How do you grip a patch of exposed hydrophobic side chains ringed by charges and glycine-rich loops? That is the problem posed by this site on a peptidase M10 serralysin C-terminal domain-containing protein from Arsenophonus. The binder is a nanobody, numbered sequentially along its chain, as is the target. Nothing here is measured: structures and binding effects are all computational predictions.

Target: MPDNSMRYGTDKNDDLYGSDSNDTLFGNNGDDKLSGGKGNDILFGGCGNDHLSGGSGDDKLFGGSGNDHLFGDSGNDNLYGDKGADRLTGGEGNDTFNYLSLDDSLSESPDTITDFEMGKDKIDISTLNIDPDDNFVAIQLVDHFTHRKNEMLFSYSEQENLTKLMLDHDGDGVGEFQINIIGKMNDITNIKLLM

Starting nanobody: QVQLQESGGGLVQAGGSLRLSCTASGRTLGLPIYGWFRQAPGKDREFVAAILWDGIPLDNAGSVKGRFTISRDNAKNTVYLQMNSLKPEDTAVYYCAAIRGGGGLRPEDFDYWGQGTQVTVSS

This is the structural model for those sequences.
Amino acid sequence: MPDNSMRYGTDKNDDLYGSDSNDTLFGNNGDDKLSGGKGNDILFGGCGNDHLSGGSGDDKLFGGSGNDHLFGDSGNDNLYGDKGADRLTGGEGNDTFNYLSLDDSLSESPDTITDFEMGKDKIDISTLNIDPDDNFVAIQLVDHFTHRKNEMLFSYSEQENLTKLMLDHDGDGVGEFQINIIGKMNDITNIKLLM
Amino acid sequence: QVQLQESGGGLVQAGGSLRLSCTASGRTLGLPIYGWFRQAPGKDREFVAAILWDGIPLDNAGSVKGRFTISRDNAKNTVYLQMNSLKPEDTAVYYCAAIRGGGGLRPEDFDYWGQGTQVTVSS
């Protein structure tokens, strides 16, 4: 049977470990290391530059603020880098990289997804289809920005082996939201959004 | 931003039940975590329960284990706290709260707060 234990860090750098059951870990402040272990775990990094490892099972990882490192490991994991420049590794399984606002991956401090697997993993940016008043916002996939609001493009650099997913939210021809994806991403079927 | 409005508080006899509601407005889609906190007179604000966007609940197993159930209705942007087998020590102001990111479940981790609703459990 799952054991829904909650484990809390302090305001200092902590190392927290879950059991073989479903656990919830809270790093709080400080640069923390959280390991869920076996089971379907929920990890909250909090503030600071945290290191989160889900372990085995279907885990949910929330980096919080700061520049975090999130590892889903095995299982079907949900990773939320949140604010800051985060590094996200889904691991084995069908993983989802979740973005809930533009602030989660600003172009001046973008997240990096290190191991995106086409056909298995998903990037969920569907919250960006909704403006602050809960109205639908169409996002247009373009091959270059045209100074219209809500244009999205992919830009692959062979030299860096890096795909940049960029969104020009305000139509000024410069992306405000950017996700770096190691490797080549050649279609949008793995991205959850409404166009 | 996000506005949270609680309702459903009131006076109830010990052993009774009460259902609190928290309706969210503003930029509410995609908020991953809603929670309920409570504050008795002279005490610190205490975590009661939280619910993730996909319906996974978290509760404070110590003080409310098995008696309170959190749920959400995404179509109505509403989170509920069903409180059963109420005790006089459950008397408090109950606050709805929400957080966009994963800071944790301490009061200081939550970005948005309601005004609170009074629950009074008579002996």
């Amino acid at each position: 049977m799952p054991d829904n234990s909650m484990r809390y860090g302090t305001d200092k750098n902590d190392d927290l470990y879950g059991s073989d059951s479903n656990d919830t870990l809270f790093g709080n402040n400080g640069d923390d290391k959280l390991s869920g272990g076996k089971g379907n775990d929920i990890l909250f990094g909090g503030c600071g530059n945290d290191h989160l490892s889900g372990g085995s099972g279907d885990d949910k990882l929330f980096g919080g603020s700061g520049n975090d490192h999130l590892f889903g490991d095995s299982g079907n994991d949900n990773l939320y880098g949140d604010k800051g420049a985060d590094r996200l590794t889904g691991g084995e399984g069908n993983d989802t990289f979740n973005y809930l606002s533009l602030d989660d991956s600003l172009s001046e401090s973008p997240d990096t997804i290190t191991d995106f697997e086409m056909g298995k993993d998903k990037i969920d940016i569907s919250t960006l289809n909704i403006d602050p008043d809960d109205n639908f916002v169409a996002i247009q996939l373009v091959d270059h920005f045209t100074h219209r609001k809500n244009e999205m493009l992919f830009s692959y650099s062979e030299q860096e082996n890096l795909t940049k997913l960029m969104l020009d939210h305000d139509g000024d021809g410069v992306g405000e939201f950017q996700i770096n994806i190691i490797g080549k991403m050649n279609d949008i079927t793995n991205i959850k959004l409404l166009m | 931003q996000v506005q949270l409005q609680e309702s459903g508080g009131g006076l109830v006899q010990a052993g009774g039940s009460l259902r609190l509601s928290c309706t969210a407005s503003g930029r509410t889609l995609g908020l991953p975590i809603y929670g309920w906190f409570r504050q008795a007179p002279g005490k610190d604000r205490e975590f009661v329960a939280a619910i993730l966007w996909d319906g996974i609940p978290l509760d404070n197993a110590g003080s409310v284990k098995g008696r309170f159930t959190i749920s959400r209705d995404n179509a109505k942007n509403t989170v509920y706290l069903q409180m059963n087998s109420l005790k006089p020590e459950d008397t408090a102001v109950y606050y709805c709260a929400a957080i966009r990111g994963g800071g944790g479940l301490r009061p200081e981790d939550f970005d948005y707060w309601g005004q609170g609703t009074q629950v009074t459990v008579s002996s």

Round 1 is P32I+G103M. In CDR1, P32 rests on target F62 and L100, while G103 in CDR3 only grazes target F44, G46 and G64. The variant is predicted to bind better and becomes the working design. I32 keeps proline's partners, and M103 lies across target G46, C47, G64 and S65. Glycine-rich loops leave backbone exposed for a flexible side chain to cover, which may help, though neither substitution is tested alone.

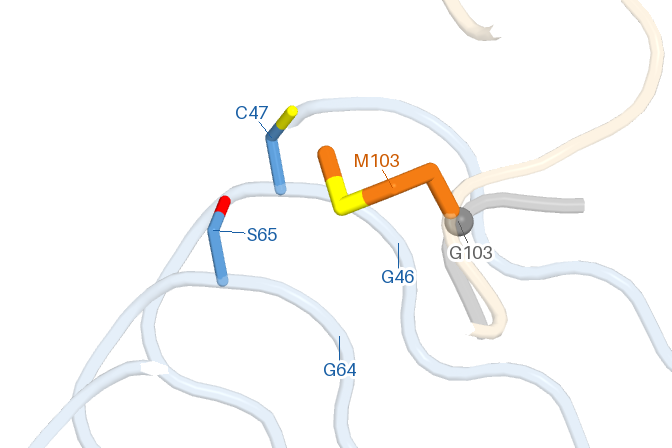
G103M beside target G46, C47, G64 and S65, with the old side chain gray, the new one orange and target residues blue. The close-ups each come from a single predicted structure, whose polar contacts are dashed; the text follows the consensus of the predictions, so the two can differ.

Round 2 is R106T, replacing a CDR3 arginine that forms a salt bridge with target D11 and a hydrogen bond with target N29. According to the prediction, the binder is no better or worse at holding the target, so R106 stays. Threonine finds no lasting partner. Perhaps water competes so well for those polar groups that the arginine contributes little.

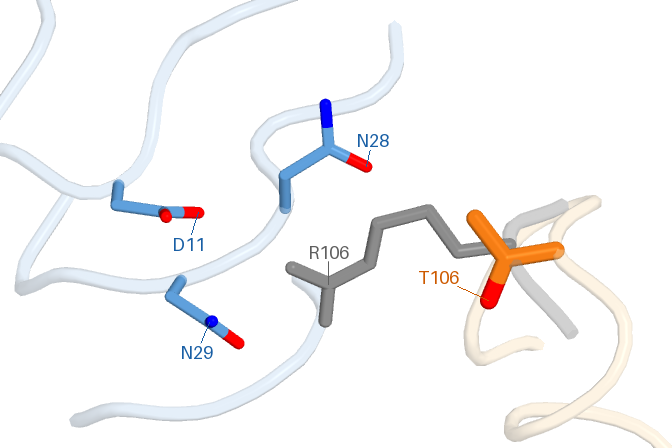
R106T with target D11, N28 and N29.

Round 3 examines P57D, at a CDR2 position with no stable target contact. Predicted binding is essentially unaffected, and proline stays. Aspartate makes no contact either, which probably explains the indifference.

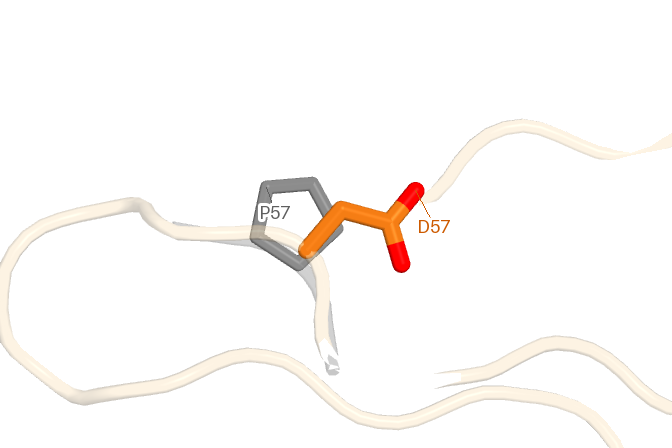
P57D, with no target residue near enough to draw.

Round 4, I32V, shortens the side chain touching target F62 and L100. The variant is expected to bind about equally, and I32 is retained. Valine loses L100 but keeps F62, suggesting that the L100 contact is dispensable here.

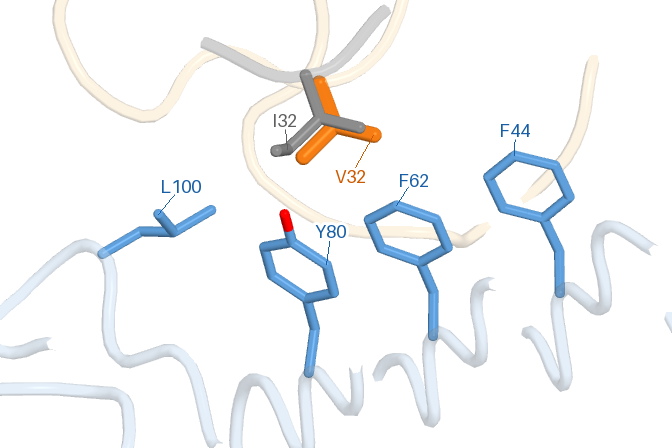
I32V with target F44, F62, Y80 and L100.

Round 5 is D54E, at the CDR2 salt bridge to target K60. The prediction has the binder holding the target better, so E54 is carried forward. The bridge persists, while binder L29 loses touch with target T127. An extra methylene may let the charges meet more comfortably, but the contacts alone do not explain the gain.

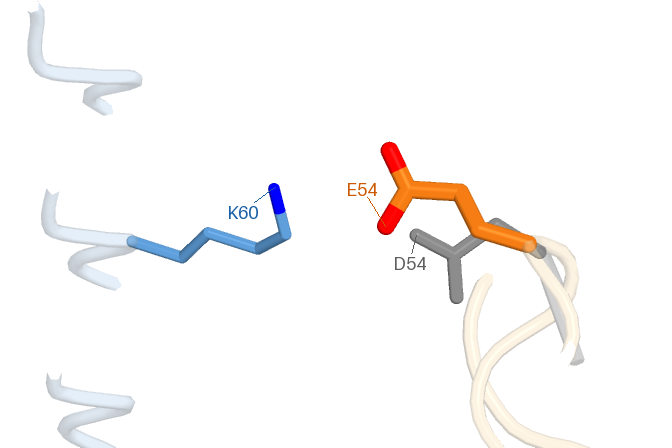
D54E with target K60.

Round 6 examines G26N+I99S+R106G. G26 in CDR1 skims target D134, I99 in CDR3 has no steady partner, and R106 touches target D11, N28 and N29. Predicted binding is enhanced, and all three substitutions enter the working design.

The pose shifts. S99 and G106 make no stable contact, but N26 settles on target P132. Binder R27 gains a salt bridge to target D134, and binder T28 gains contact with target D131 and a backbone hydrogen bond to target S101. Hydrogen bonds from binder D59 to target Y8 and from the binder's G102 backbone to target D82 disappear. A better seated CDR1 may outweigh those losses, although no single substitution can be credited.

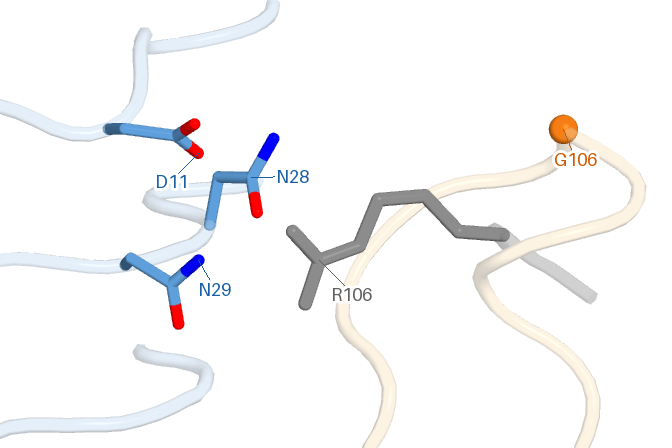
R106G with target D11, N28 and N29.

Round 7 is T28V+L29I+G102K. T28 has its hydrogen bond to target S101 and sits on target D131 and P132. L29 brushes that same serine, and G102 lies lightly over target F26, F44 and G46. The variant is predicted to bind far worse and is dropped. No reliable complex emerges, so new contacts cannot be read. Lysine crowding the aromatic patch is one possible cause, and disturbing CDR1 is another.

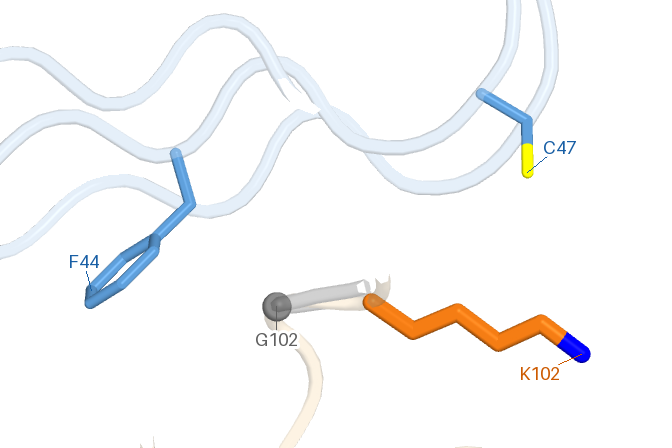
G102K near target F44 and C47, with the variant overlaid on the earlier design's pose.

Round 8, I33F, changes a CDR1 residue nestled against target F26 and F44. According to the prediction, the binder becomes far worse at holding the target, so I33 stays. The model cannot place the variant with confidence. Pairing aromatics sounds attractive, but a rigid ring may not fit the space isoleucine fills.

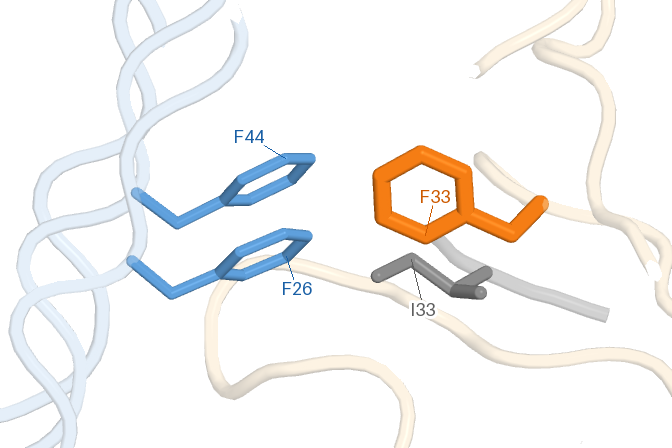
I33F with target F26 and F44.

Round 9 examines N26Q+M103Y. N26 contacts target P132, and M103 now spans target N28, N29, G46 and C47. Predicted binding is diminished, and the pair is rejected. Q26 only grazes its loop, Y103 keeps just G46 and C47, and binder T28 loses target S101 and D131. Either a loosened CDR1 or tyrosine's poorer coverage could be responsible.

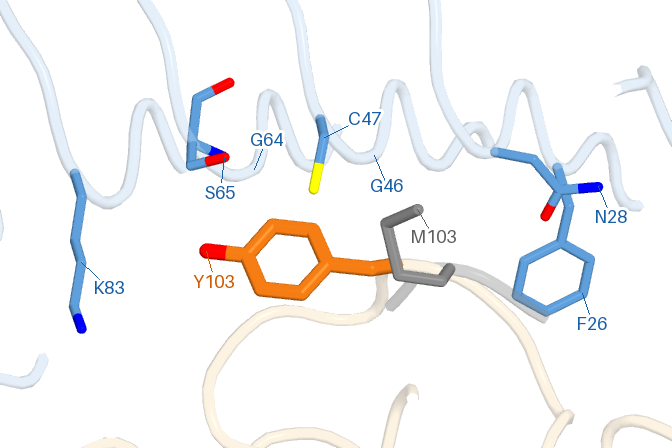
M103Y among target residues including N28, G46, C47, G64 and S65.

Round 10 is N26I+L58F+D59R. N26 sits on target P132. In CDR2, L58 lightly touches target M6, T24, I42 and F44, and D59 leans on target M6. The variant is expected to bind far worse and is set aside. With no trustworthy pose, added bulk, charge reversal and the change in CDR1 all remain suspects.

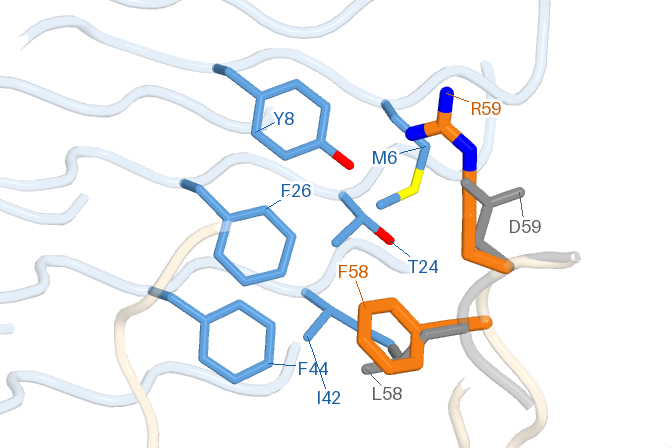
L58F+D59R near target M6, Y8, I42 and F44, with the variant overlaid on the earlier design's pose.

Round 11 is E54I+I56V+L105F. E54 pairs with target K60 and hydrogen-bonds to target Y80, I56 lies against that lysine, and L105 in CDR3 covers target F26. The prediction makes this binder far worse at holding the target, and nothing is kept. No convincing binding mode is found. Isoleucine cannot supply glutamate's polar interactions, a plausible cost, though the other substitutions may also hurt.

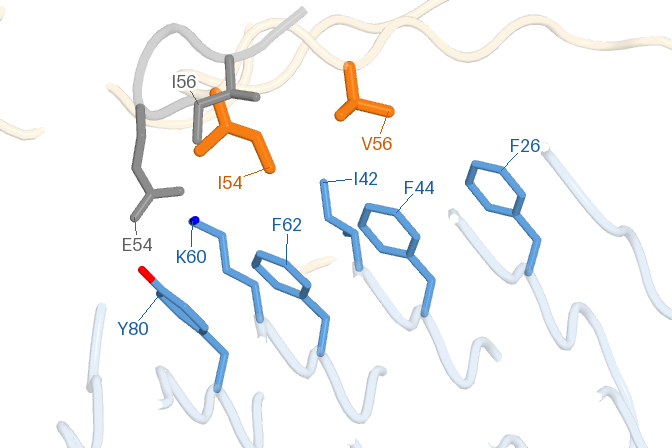
E54I+I56V near target residues including K60, F62 and Y80.

Round 12 examines R27Y. The arginine rests on target I130 and D134 and forms a salt bridge with the latter. Predicted binding is greatly diminished, so R27 remains. Tyrosine moves to target P132 and D133, hydrogen-bonding to D133, while binder N26 loses P132 and binder T28 loses target S101 and D131. Arginine's charge and reach seem to anchor this whole stretch of CDR1.

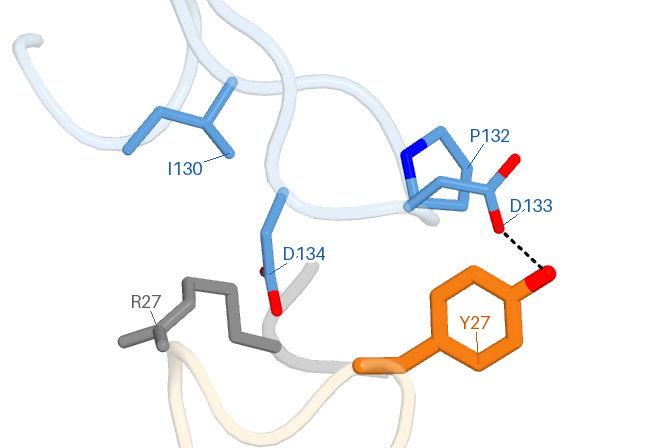
R27Y with target I130, P132, D133 and D134.

Round 13 is G101I, at a CDR3 glycine in faint contact with target G46 and G64. The variant is predicted to bind better and becomes the working design. Isoleucine packs against target G46, G64 and S65, apparently filling empty space over the glycine-rich loops.

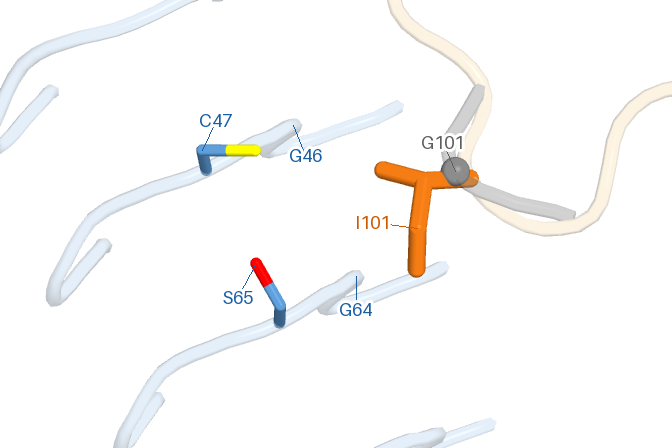
G101I with target G46, C47, G64 and S65.

Round 14, L58Q, replaces a leucine now packed against target I42. According to the prediction, it leaves the binder far worse at holding the target, and leucine stays. The variant has no dependable pose. Glutamine is similar in size, so the likely trouble is putting a polar amide against a hydrophobic surface.

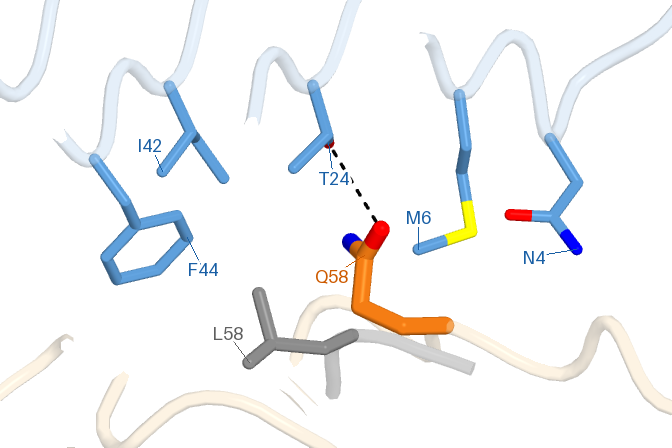
L58Q with target N4, M6, T24, I42 and F44.

Round 15 examines G30D+G102D. G30 in CDR1 skims target L100 and S101, and G102 skims target F26, F44 and G46. Predicted binding is greatly diminished, and both glycines stay. The model settles on no credible complex. As with lysine earlier, position 102 may lack room or tolerate charge poorly, but it is never changed alone.

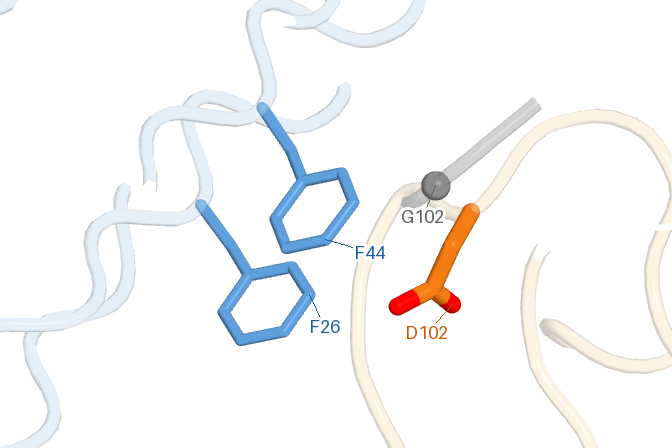
G102D with target F26 and F44.

Round 16 is T28I+R100K+I101Y. T28 engages target S101, D131 and P132. R100 in CDR3 forms a salt bridge with target D103 beside the like-charged target K83, and I101 covers target G46, G64 and S65. The variant is predicted to bind worse and is not adopted. I28 has no steady contact, K100 keeps the bridge, and Y101 trades target G46 for K83. Losing threonine's contacts could explain this, as could a poorly fitting ring.

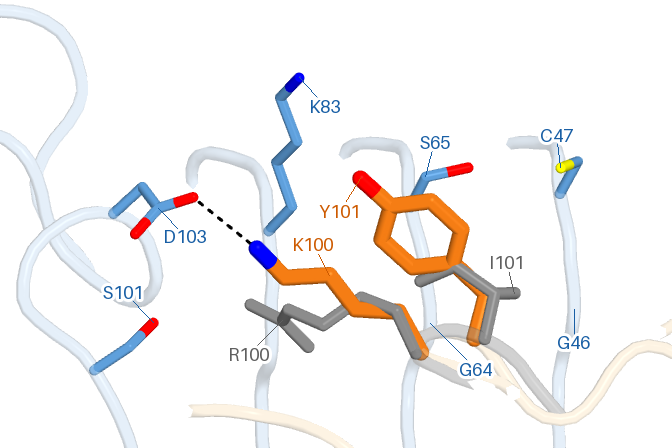
R100K+I101Y with target residues including G64, S65, K83 and D103.

Round 17 is E108G, at a CDR3 residue without a stable target partner. The prediction leaves the binder no better or worse at holding the target, and E108 stays. Glycine is equally uninvolved, so this side chain seems to matter little for predicted binding.

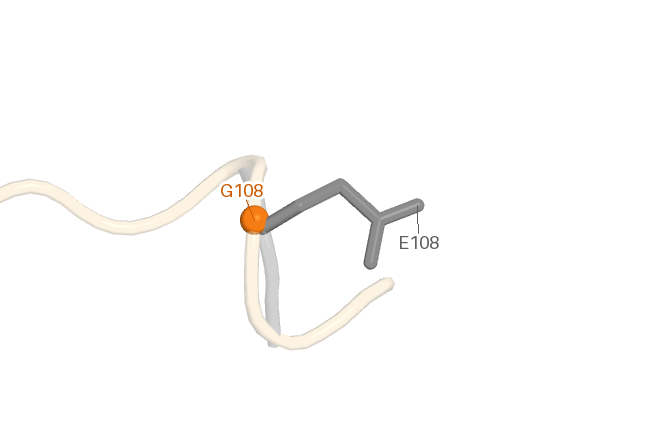
E108G, with no target residue within drawing range.

The best design overall is the one from round 13, carrying G26N+P32I+D54E+I99S+G101I+G103M+R106G. Its interface is modelled with confidence, and it is predicted to bind far better than the start.

Final nanobody: QVQLQESGGGLVQAGGSLRLSCTASNRTLGLIIYGWFRQAPGKDREFVAAILWEGIPLDNAGSVKGRFTISRDNAKNTVYLQMNSLKPEDTAVYYCAASRIGMGLGPEDFDYWGQGTQVTVSS

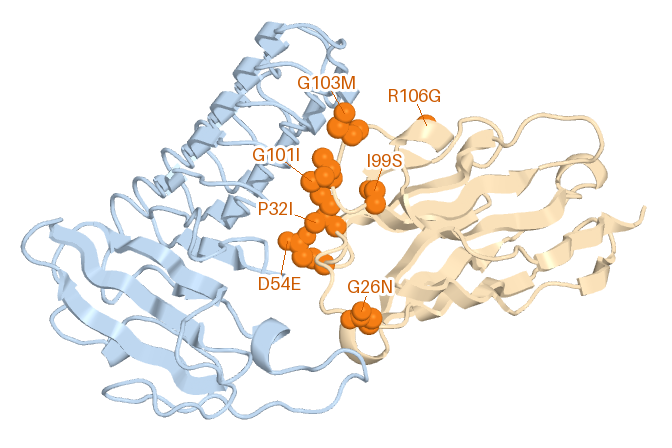
The final complex, with the target pale blue, the binder pale orange and side chains that differ from the start as orange spheres.

So what does this target want? The predictions favor aliphatic side chains on its hydrophobic strands: binder I32 or V32 on target F62, I33 on target F26 and F44, L58 on target I42, and L105 on target F26. Over the glycine-rich loops they favor I101, with M103 alongside, although the methionine's own contribution is not isolated.

Around the rim, they favor complementary charge with enough reach: binder R27 for target D134, E54 for target K60, and a positive residue at 100 facing target D103. Binder N26 and T28 appear to help seat CDR1 against the target's P132 loop, while the substitutions tried alone at 57, 106 and 108 change little.

They argue against phenylalanine at binder position 33, tyrosine at 27 and glutamine at 58. Charge at 102 and rings at 58, 101, 103 or 105 also look risky, though that evidence comes only from combined substitutions.